Interface replacements in a minibinder against steroid delta-isomerase

The target was steroid delta-isomerase from the Bacteroidota/Chlorobiota group.

Target sequence: MKKLFLLCSMLGSFSLLAQKNSPTDLAQQQLKAYNQRNIEAFLEPYSDSVKVYEFPNKLMYKGKETMRKSYAEMFKSFPELNCTLKSRVVVGNTVIDEEKVFIKKGTPLIHAVAIYKIALGKIQEVYFISEK

Starting binder sequence: NSEETARRLAEAIERLKQKLDALPPINRRIAKRVIYVAERAQEEGAPDESKEALTDLMEHFIGIAERNEQ

The predicted pose of the binder on its target:
Amino acid sequence: MKKLFLLCSMLGSFSLLAQKNSPTDLAQQQLKAYNQRNIEAFLEPYSDSVKVYEFPNKLMYKGKETMRKSYAEMFKSFPELNCTLKSRVVVGNTVIDEEKVFIKKGTPLIHAVAIYKIALGKIQEVYFISEK
Amino acid sequence: NSEETARRLAEAIERLKQKLDALPPINRRIAKRVIYVAERAQEEGAPDESKEALTDLMEHFIGIAERNEQ
Repeated sequence: MKKLFLLCSMLGSFSLLAQKNSPTDLAQQQLKAYNQRNIEAFLEPYSDSVKVYEFPNKLMYKGKETMRKSYAEMFKSFPELNCTLKSRVVVGNTVIDEEKVFIKKGTPLIHAVAIYKIALGKIQEVYFISEK
Repeated sequence: NSEETARRLAEAIERLKQKLDALPPINRRIAKRVIYVAERAQEEGAPDESKEALTDLMEHFIGIAERNEQ
């Protein structure tokens, strides 16, 4: 009886979980894919119409296709590229990641903040803040 | 020698600055940051190994820009 109950519960729970990812899950999915330099997995959490800004409001680009081109070049050019998450703050549908990016041996880490705004199950906007 | 290392870094900085608009947006954002770091390394007299690593990194970004111009 308990084993049958557990099986039914897991099937129901699995179905529900498969329909929804939290803001934290989406931010983490793209971070993990970034560190694997896996372009299609990296893009998956993003809206097709994503907008990317330099904070507070300077549009850098929009659209997943421009994002694919930019990040694919970074992943191809820097096989040791790695982003370390230093801290994360979550407020509703906003995720704020403090990060340090390793690009190439012998060069300093790049310190940045990324702000992700999530709606409709996807990252809709990104705002970057750089140390300078 | 140290004079040649500094000269190569200065040349890479100027070349990358001239190529910024040819970079895809994320690469451009990072390249601007790399230029800032390289300028500080020059001004503060970083070790030659550090200057050489920065020059090599900048040449990688220049390569991305040149491919994107084609």

All structures and outcomes were computed rather than measured, and each change in binding reflects how a structure prediction model rated that candidate's interface.

(1) The first candidate carried I26A and R33L in the binder's second helix and ranked far worse than its parent, the starting design. I26 had packed against target Y61, S70, Y71 and F128, while R33 had touched target I110 and formed a salt bridge with E131. Nonpolar bulk and a positive charge were removed together, and no reliable pose was obtained to show which mattered.

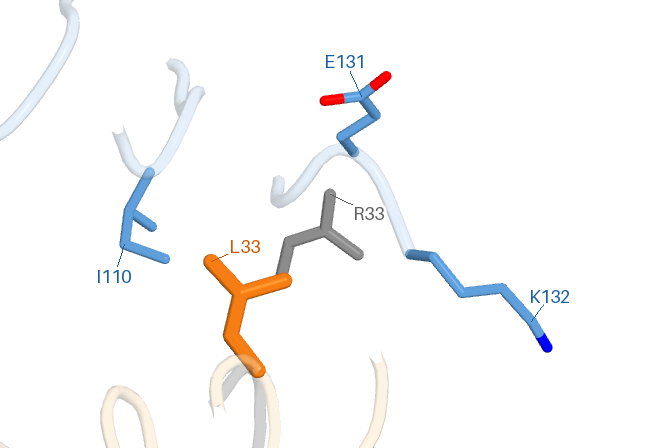
R33L on the parent's pose, with the old side chain in gray, the new one in orange and target I110, E131 and K132 in blue. Throughout, dashed lines are the polar contacts of just the one model drawn; the text follows the consensus of the predictions, so the two can differ.

(2) With D56H and N68D in the third helix, the binder was predicted to bind more weakly. D56 had formed a salt bridge with target K104, and N68 a hydrogen bond with target K69. Losing the acid beside a lysine may have contributed, although the new arrangement was uncertain.

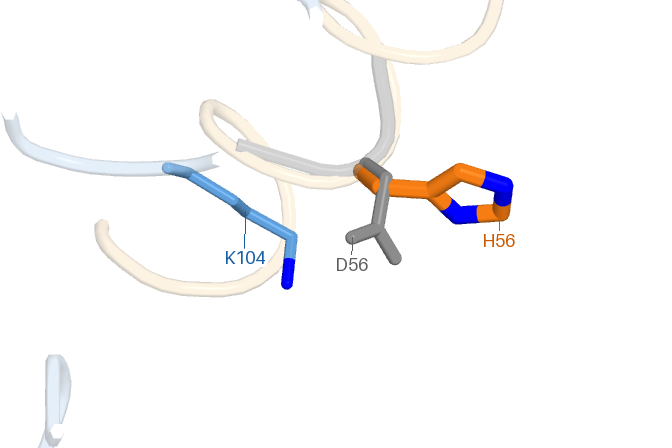
D56H on the parent's pose, beside target K104.

(3) The candidate bearing R33Y and Y36D scored far below the parent. These residues, a helical turn apart, had met target E131 and K132, respectively. Tyrosine could not reproduce the arginine's charge pairing, and aspartate offered less packing surface than a ring, but the model placed the binder too uncertainly to confirm either explanation.

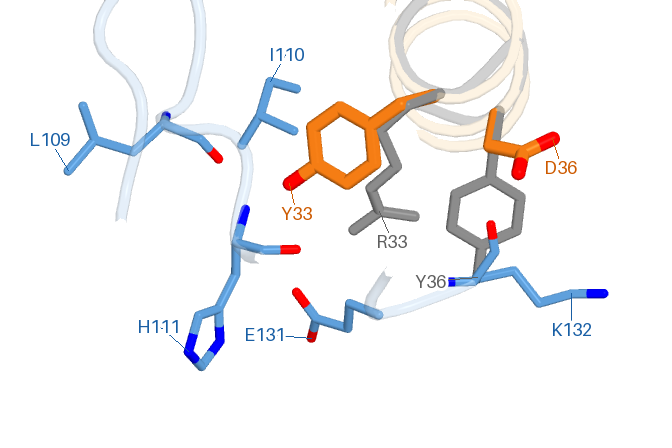
R33Y and Y36D on the parent's pose, near target I110, E131 and K132.

(4) R33Q together with F61M was predicted to be very damaging. Glutamine kept a polar group but lacked the charge that had paired with target E131. In the third helix, F61 had rested on target M74 and F78. No dependable complex emerged, and the two effects could not be separated.

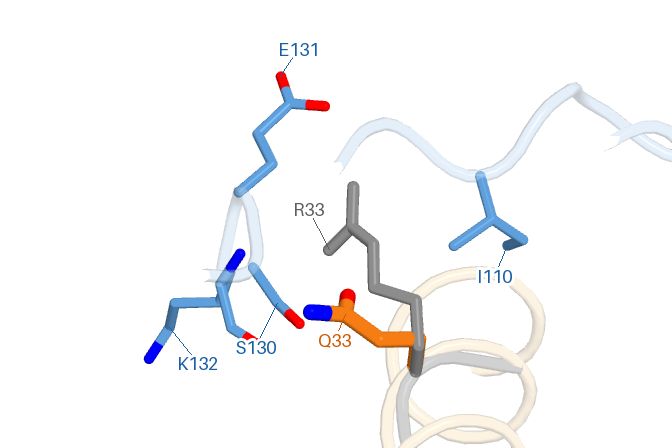
R33Q on the parent's pose, near target I110, S130 and E131.

(5) N27F and I64H were predicted to be tolerated, ranking about level with the parent, which was retained. F27, in the second helix, reached target E73 and S77 as well as M74, whereas H64, in the third, kept target E73 but lost S77. Other contacts also came and went, so gains and losses may have cancelled.

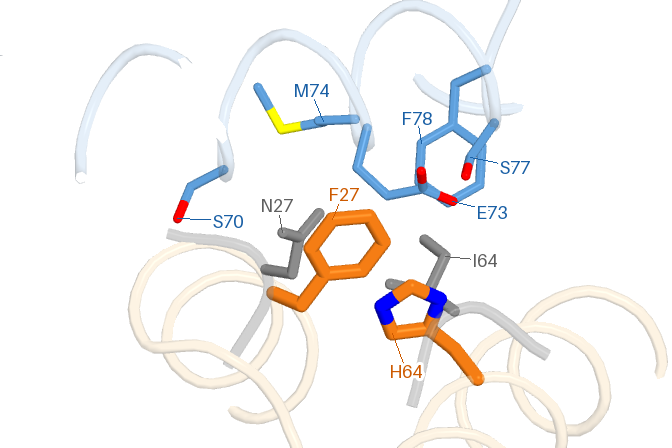
N27F and I64H with target E73, M74 and S77.

(6) N27K with Y36N made the binder much less likely to bind, by the model. The first put a charge where asparagine had touched the nonpolar target M74, and the second removed the ring that had lain against target K132. Either could have been costly, but the new contacts were unresolved.

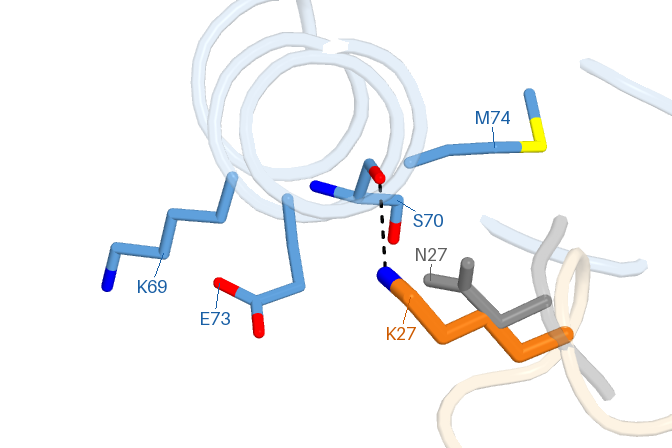
N27K with target K69, S70, E73 and M74.

(7) The pair I30V and L57Y ranked worse than the parent. In the second helix, the shorter V30 touched target I103 instead of M74. In the third, Y57 kept the leucine's contacts with target F78, K104 and T107 and added I103, while binder L54 lost target T107. The larger ring apparently did not make up for the packing given up nearby.

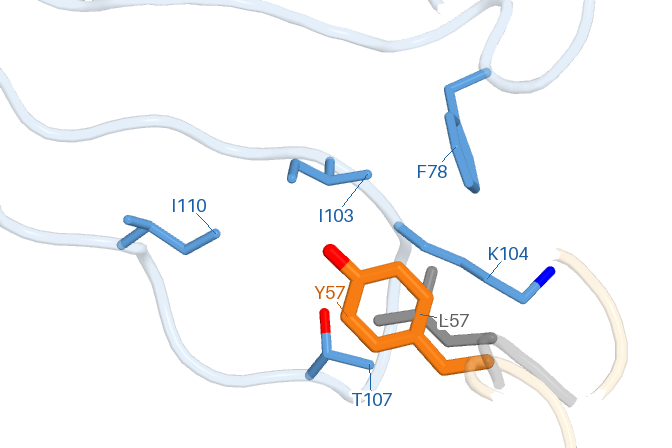
L57Y among target F78, I103, K104 and T107.

(8) The candidate with P24S and I30L scored far above the parent and took its place. S24, in the loop before the second helix, stayed against target S70 and added hydrogen bonds to S70 and E73. L30 kept target M74 and also reached F78 and I103, suggesting that leucine's shape suited this hydrophobic patch. Target E73 gained a hydrogen bond from binder N27 and lost its salt bridge with binder R67. Neither replacement could be credited alone.

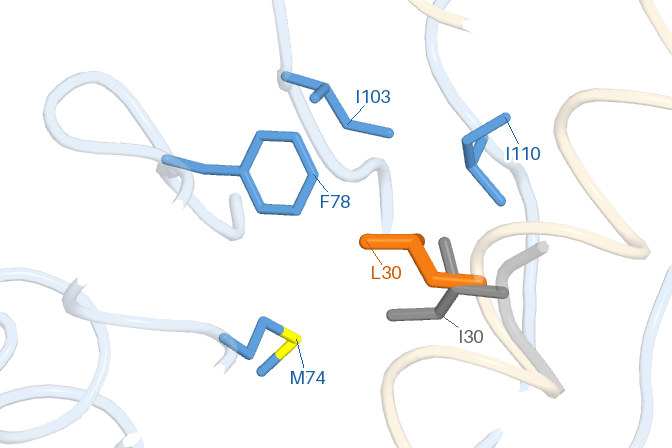
I30L among target M74, F78, I103 and I110.

(9) Adding I26A and D56E gave a candidate predicted to bind more tightly, and both were carried forward. A26 lost target F128 but retained the backbone hydrogen bond to S70 and the packing against S70, Y71 and M74. D56 had only grazed target K104 in this parent, whereas E56 formed a salt bridge with it, plausibly through its longer reach. The acceptance of alanine here pointed to R33L as the likelier problem in candidate 1, though the backgrounds differed.

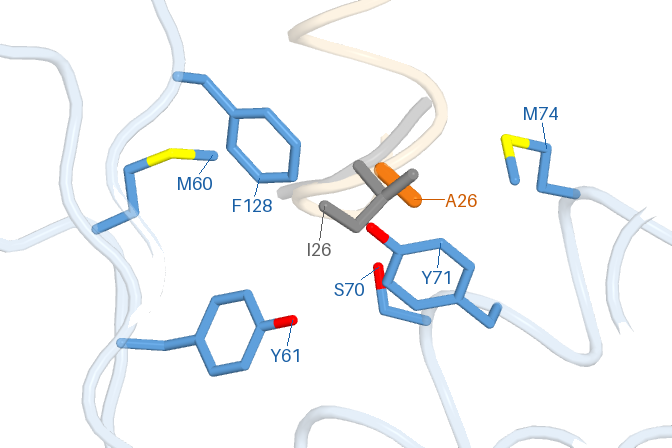
I26A with target S70, Y71, M74 and F128.

(10) K32R combined with L57K ranked far worse than the new parent and could not be placed reliably. K32, in the second helix, had paired with target E54, and arginine preserved its charge. L57 had nestled among target F78, I103, K104 and T107, so a positive charge in that largely nonpolar site, beside another lysine, seemed the more probable cause.

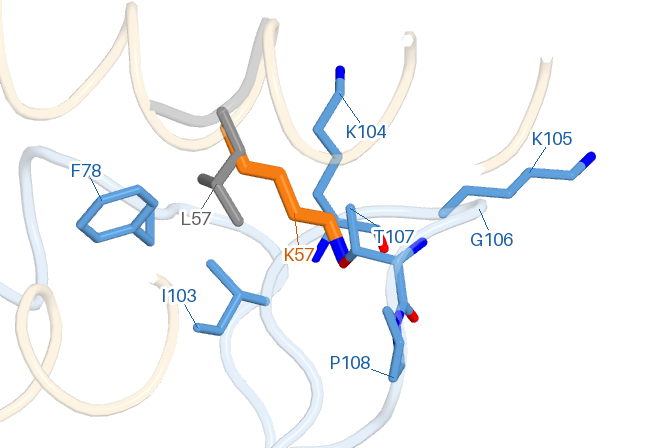
L57K on the parent's pose, among target F78, I103, K104 and T107.

(11) With P25L and S50T, predicted binding was much weaker. P25, at the start of the second helix, had packed against target Y61, and S50, in the third, had brushed target G106. Neither new residue held a consistent contact. Binder N27, L30 and K32 also lost their interactions with target E73, F78 and E54, respectively, suggesting that the second helix had shifted.

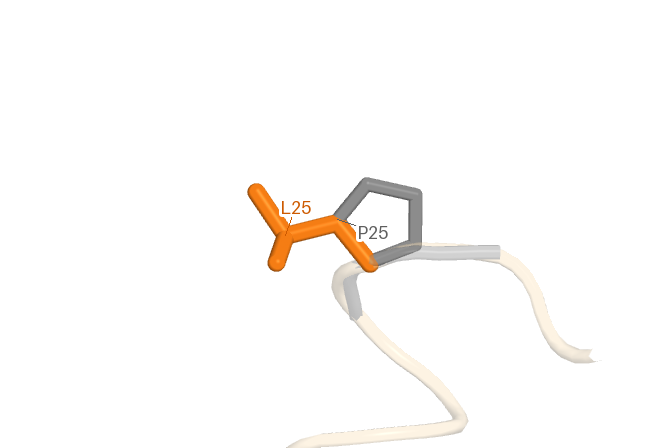
P25L with the parent laid onto the candidate's pose and no target residue near enough to draw.

(12) R33F and L57V scored far below the parent, with no trustworthy pose. In this parent, R33 lay along target I110, A112 and S130, where a rigid ring may have been a poor substitute for a flexible, charged chain. Valine also shortened the side chain that had reached target F78 and I103.

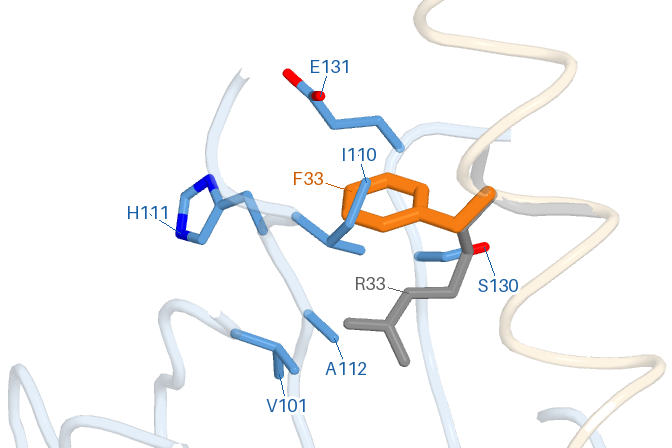
R33F on the parent's pose, near target I110, A112 and S130.

(13) The model judged the candidate with P25I and R33N much less likely to bind. It lacked the proline that had met target Y61, and asparagine was probably too short to span target I110, A112 and S130. These remained inferences, because the binder's position was poorly defined.

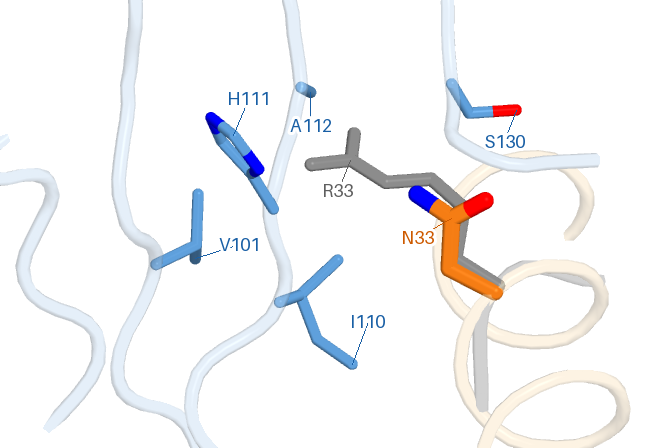
R33N on the parent's pose, near target I110, A112 and S130.

(14) R40E with L57P ranked worse than the parent. Position 40, in the second helix, made no stable target contact with either side chain. P57 lost target F78 and I103 and only skimmed K104 and T107, while binder L54 and I64 lost target T107 and F78, respectively. Proline probably removed useful packing and may also have disturbed the third helix.

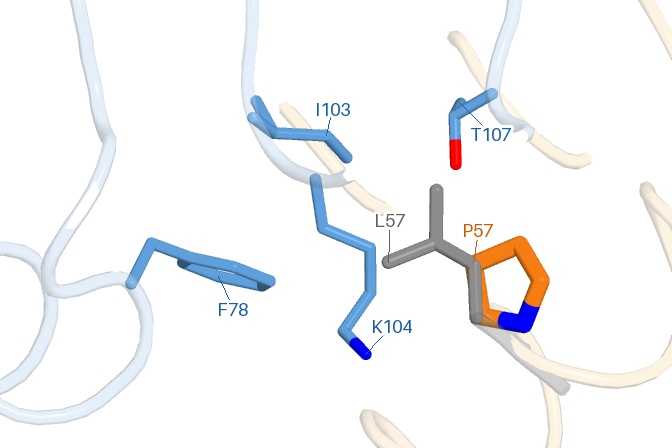
L57P with target F78, I103, K104 and T107.

(15) S24A paired with R33F was predicted to be strongly damaging and yielded no convincing complex. S24 had hydrogen-bonded to target E73, which an alanine side chain could not do. Phenylalanine again replaced the arginine lying along target I110 and A112, and its recurrence in poor candidates cast suspicion on it.

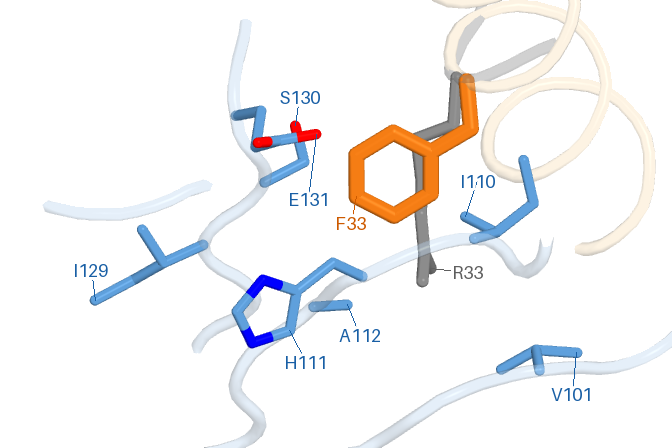
R33F on the parent's pose, beside target I110, A112, I129 and S130.

(16) The candidate carrying E56L and L57A was predicted to bind far more weakly. Leucine could not maintain the salt bridge to target K104, and alanine offered little to fill the space beside target F78 and I103. The third helix presumably lost much of its hold on these loops, although the geometry was uncertain.

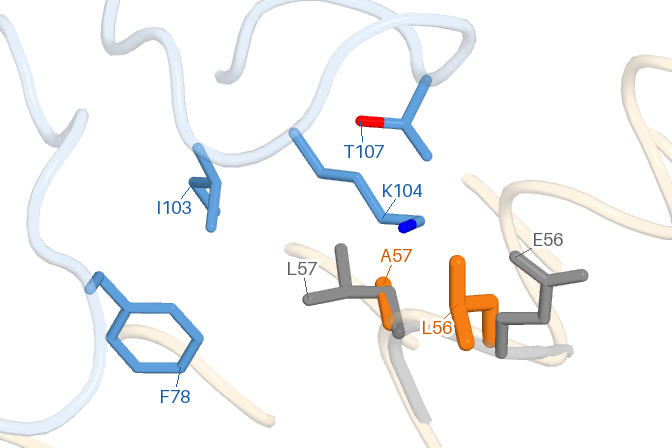
E56L and L57A on the parent's pose, with target F78, I103, K104 and T107.

(17) R29K and R33D, both in the second helix, scored far below the parent. R29 had packed against target M60 and F128, and lysine kept its charge but not its flat guanidinium group. Aspartate shortened position 33 and reversed its charge near target E131. Without a credible pose, the loss could not be apportioned.

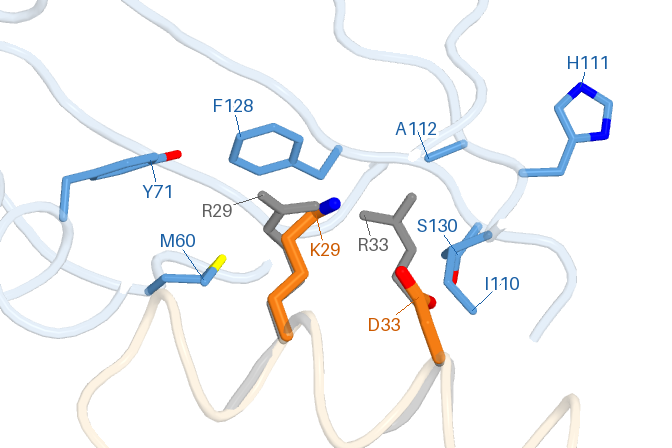
R29K and R33D on the parent's pose, with target M60, I110, F128 and S130.

(18) S50T together with F61M was predicted to be advantageous, and this candidate became the parent. T50 packed against target P108, perhaps through its extra methyl group, where serine had scarcely reached G106. M61 preserved the contact with target F78, and binder R29 gained a hydrogen bond to target Y71. Both replacements had appeared in poor candidates, which suggested that their earlier partners, P25L and R33Q, had done the harm.

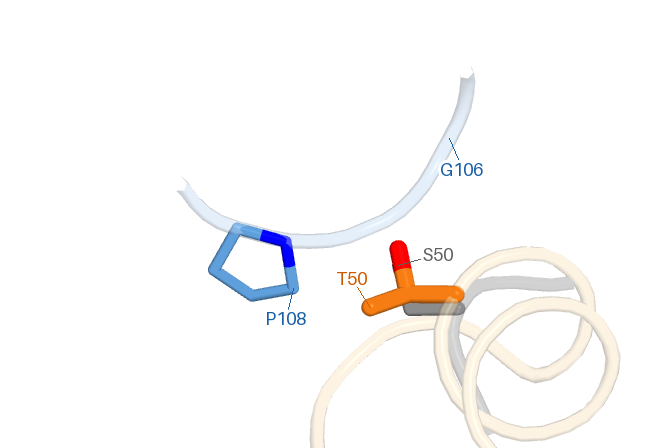
S50T beside target G106 and P108.

(19) R33F with A53V ranked far worse than this parent and left the binder's placement in doubt. R33 had packed against target I110 and S130 and hydrogen-bonded to the backbone of I129, a bond unavailable to a phenyl ring. A53, in the third helix, had sat against target G106, where valine may have been too bulky.

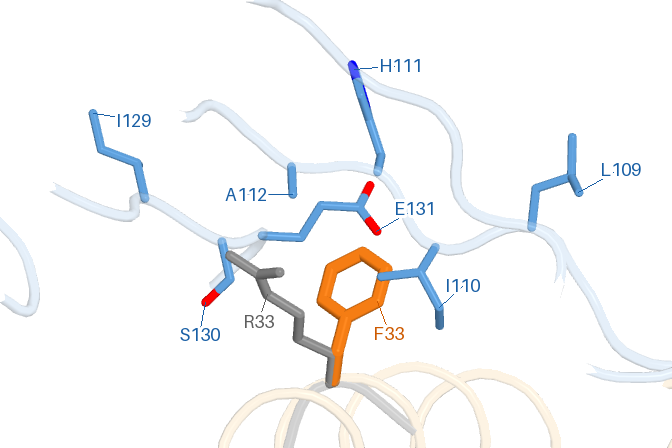
R33F on the parent's pose, with target I110, I129 and S130.

Candidate 18 was the best overall. It carried P24S, I26A, I30L, S50T, D56E and F61M, ranked far better than the starting design and had a confidently predicted interface.

Final binder sequence: NSEETARRLAEAIERLKQKLDALSPANRRLAKRVIYVAERAQEEGAPDETKEALTELMEHMIGIAERNEQ

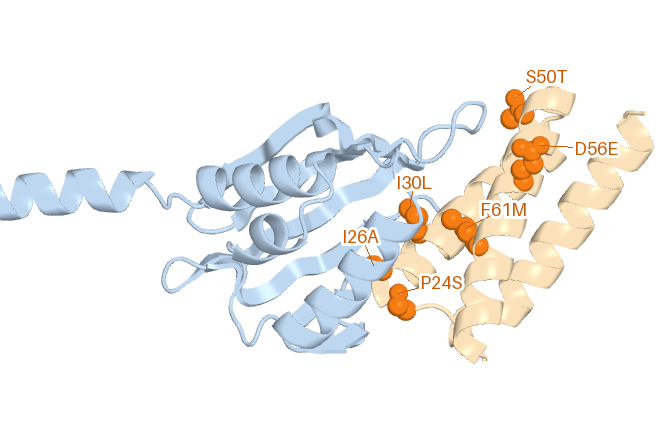
The final complex, with the target in pale blue, the binder in pale orange and side chains differing from the start as orange spheres.

Overall, the predictions favored a binder that covered target M74, F78 and I103 with nonpolar side chains, particularly leucines at binder positions 30 and 57, with M61 alongside. They also favored arginine at binder position 33, against target I110 and S130. Every candidate that replaced R33 or L57 ranked lower, although each also carried a second replacement.

Around this core, the preferred binder had a small hydrogen-bonding residue at 24 for target E73, proline at 25 against target Y61, and arginine at 29 over target M60 and F128. Alanine sufficed at 26. Threonine at 50 met target P108, and glutamate at 56 paired with target K104. The predictions argued against shorter, aromatic or acidic residues at 33, against charged, smaller or aromatic residues or proline at 57, and, more tentatively, against giving up binder P25, Y36 or the acid at 56.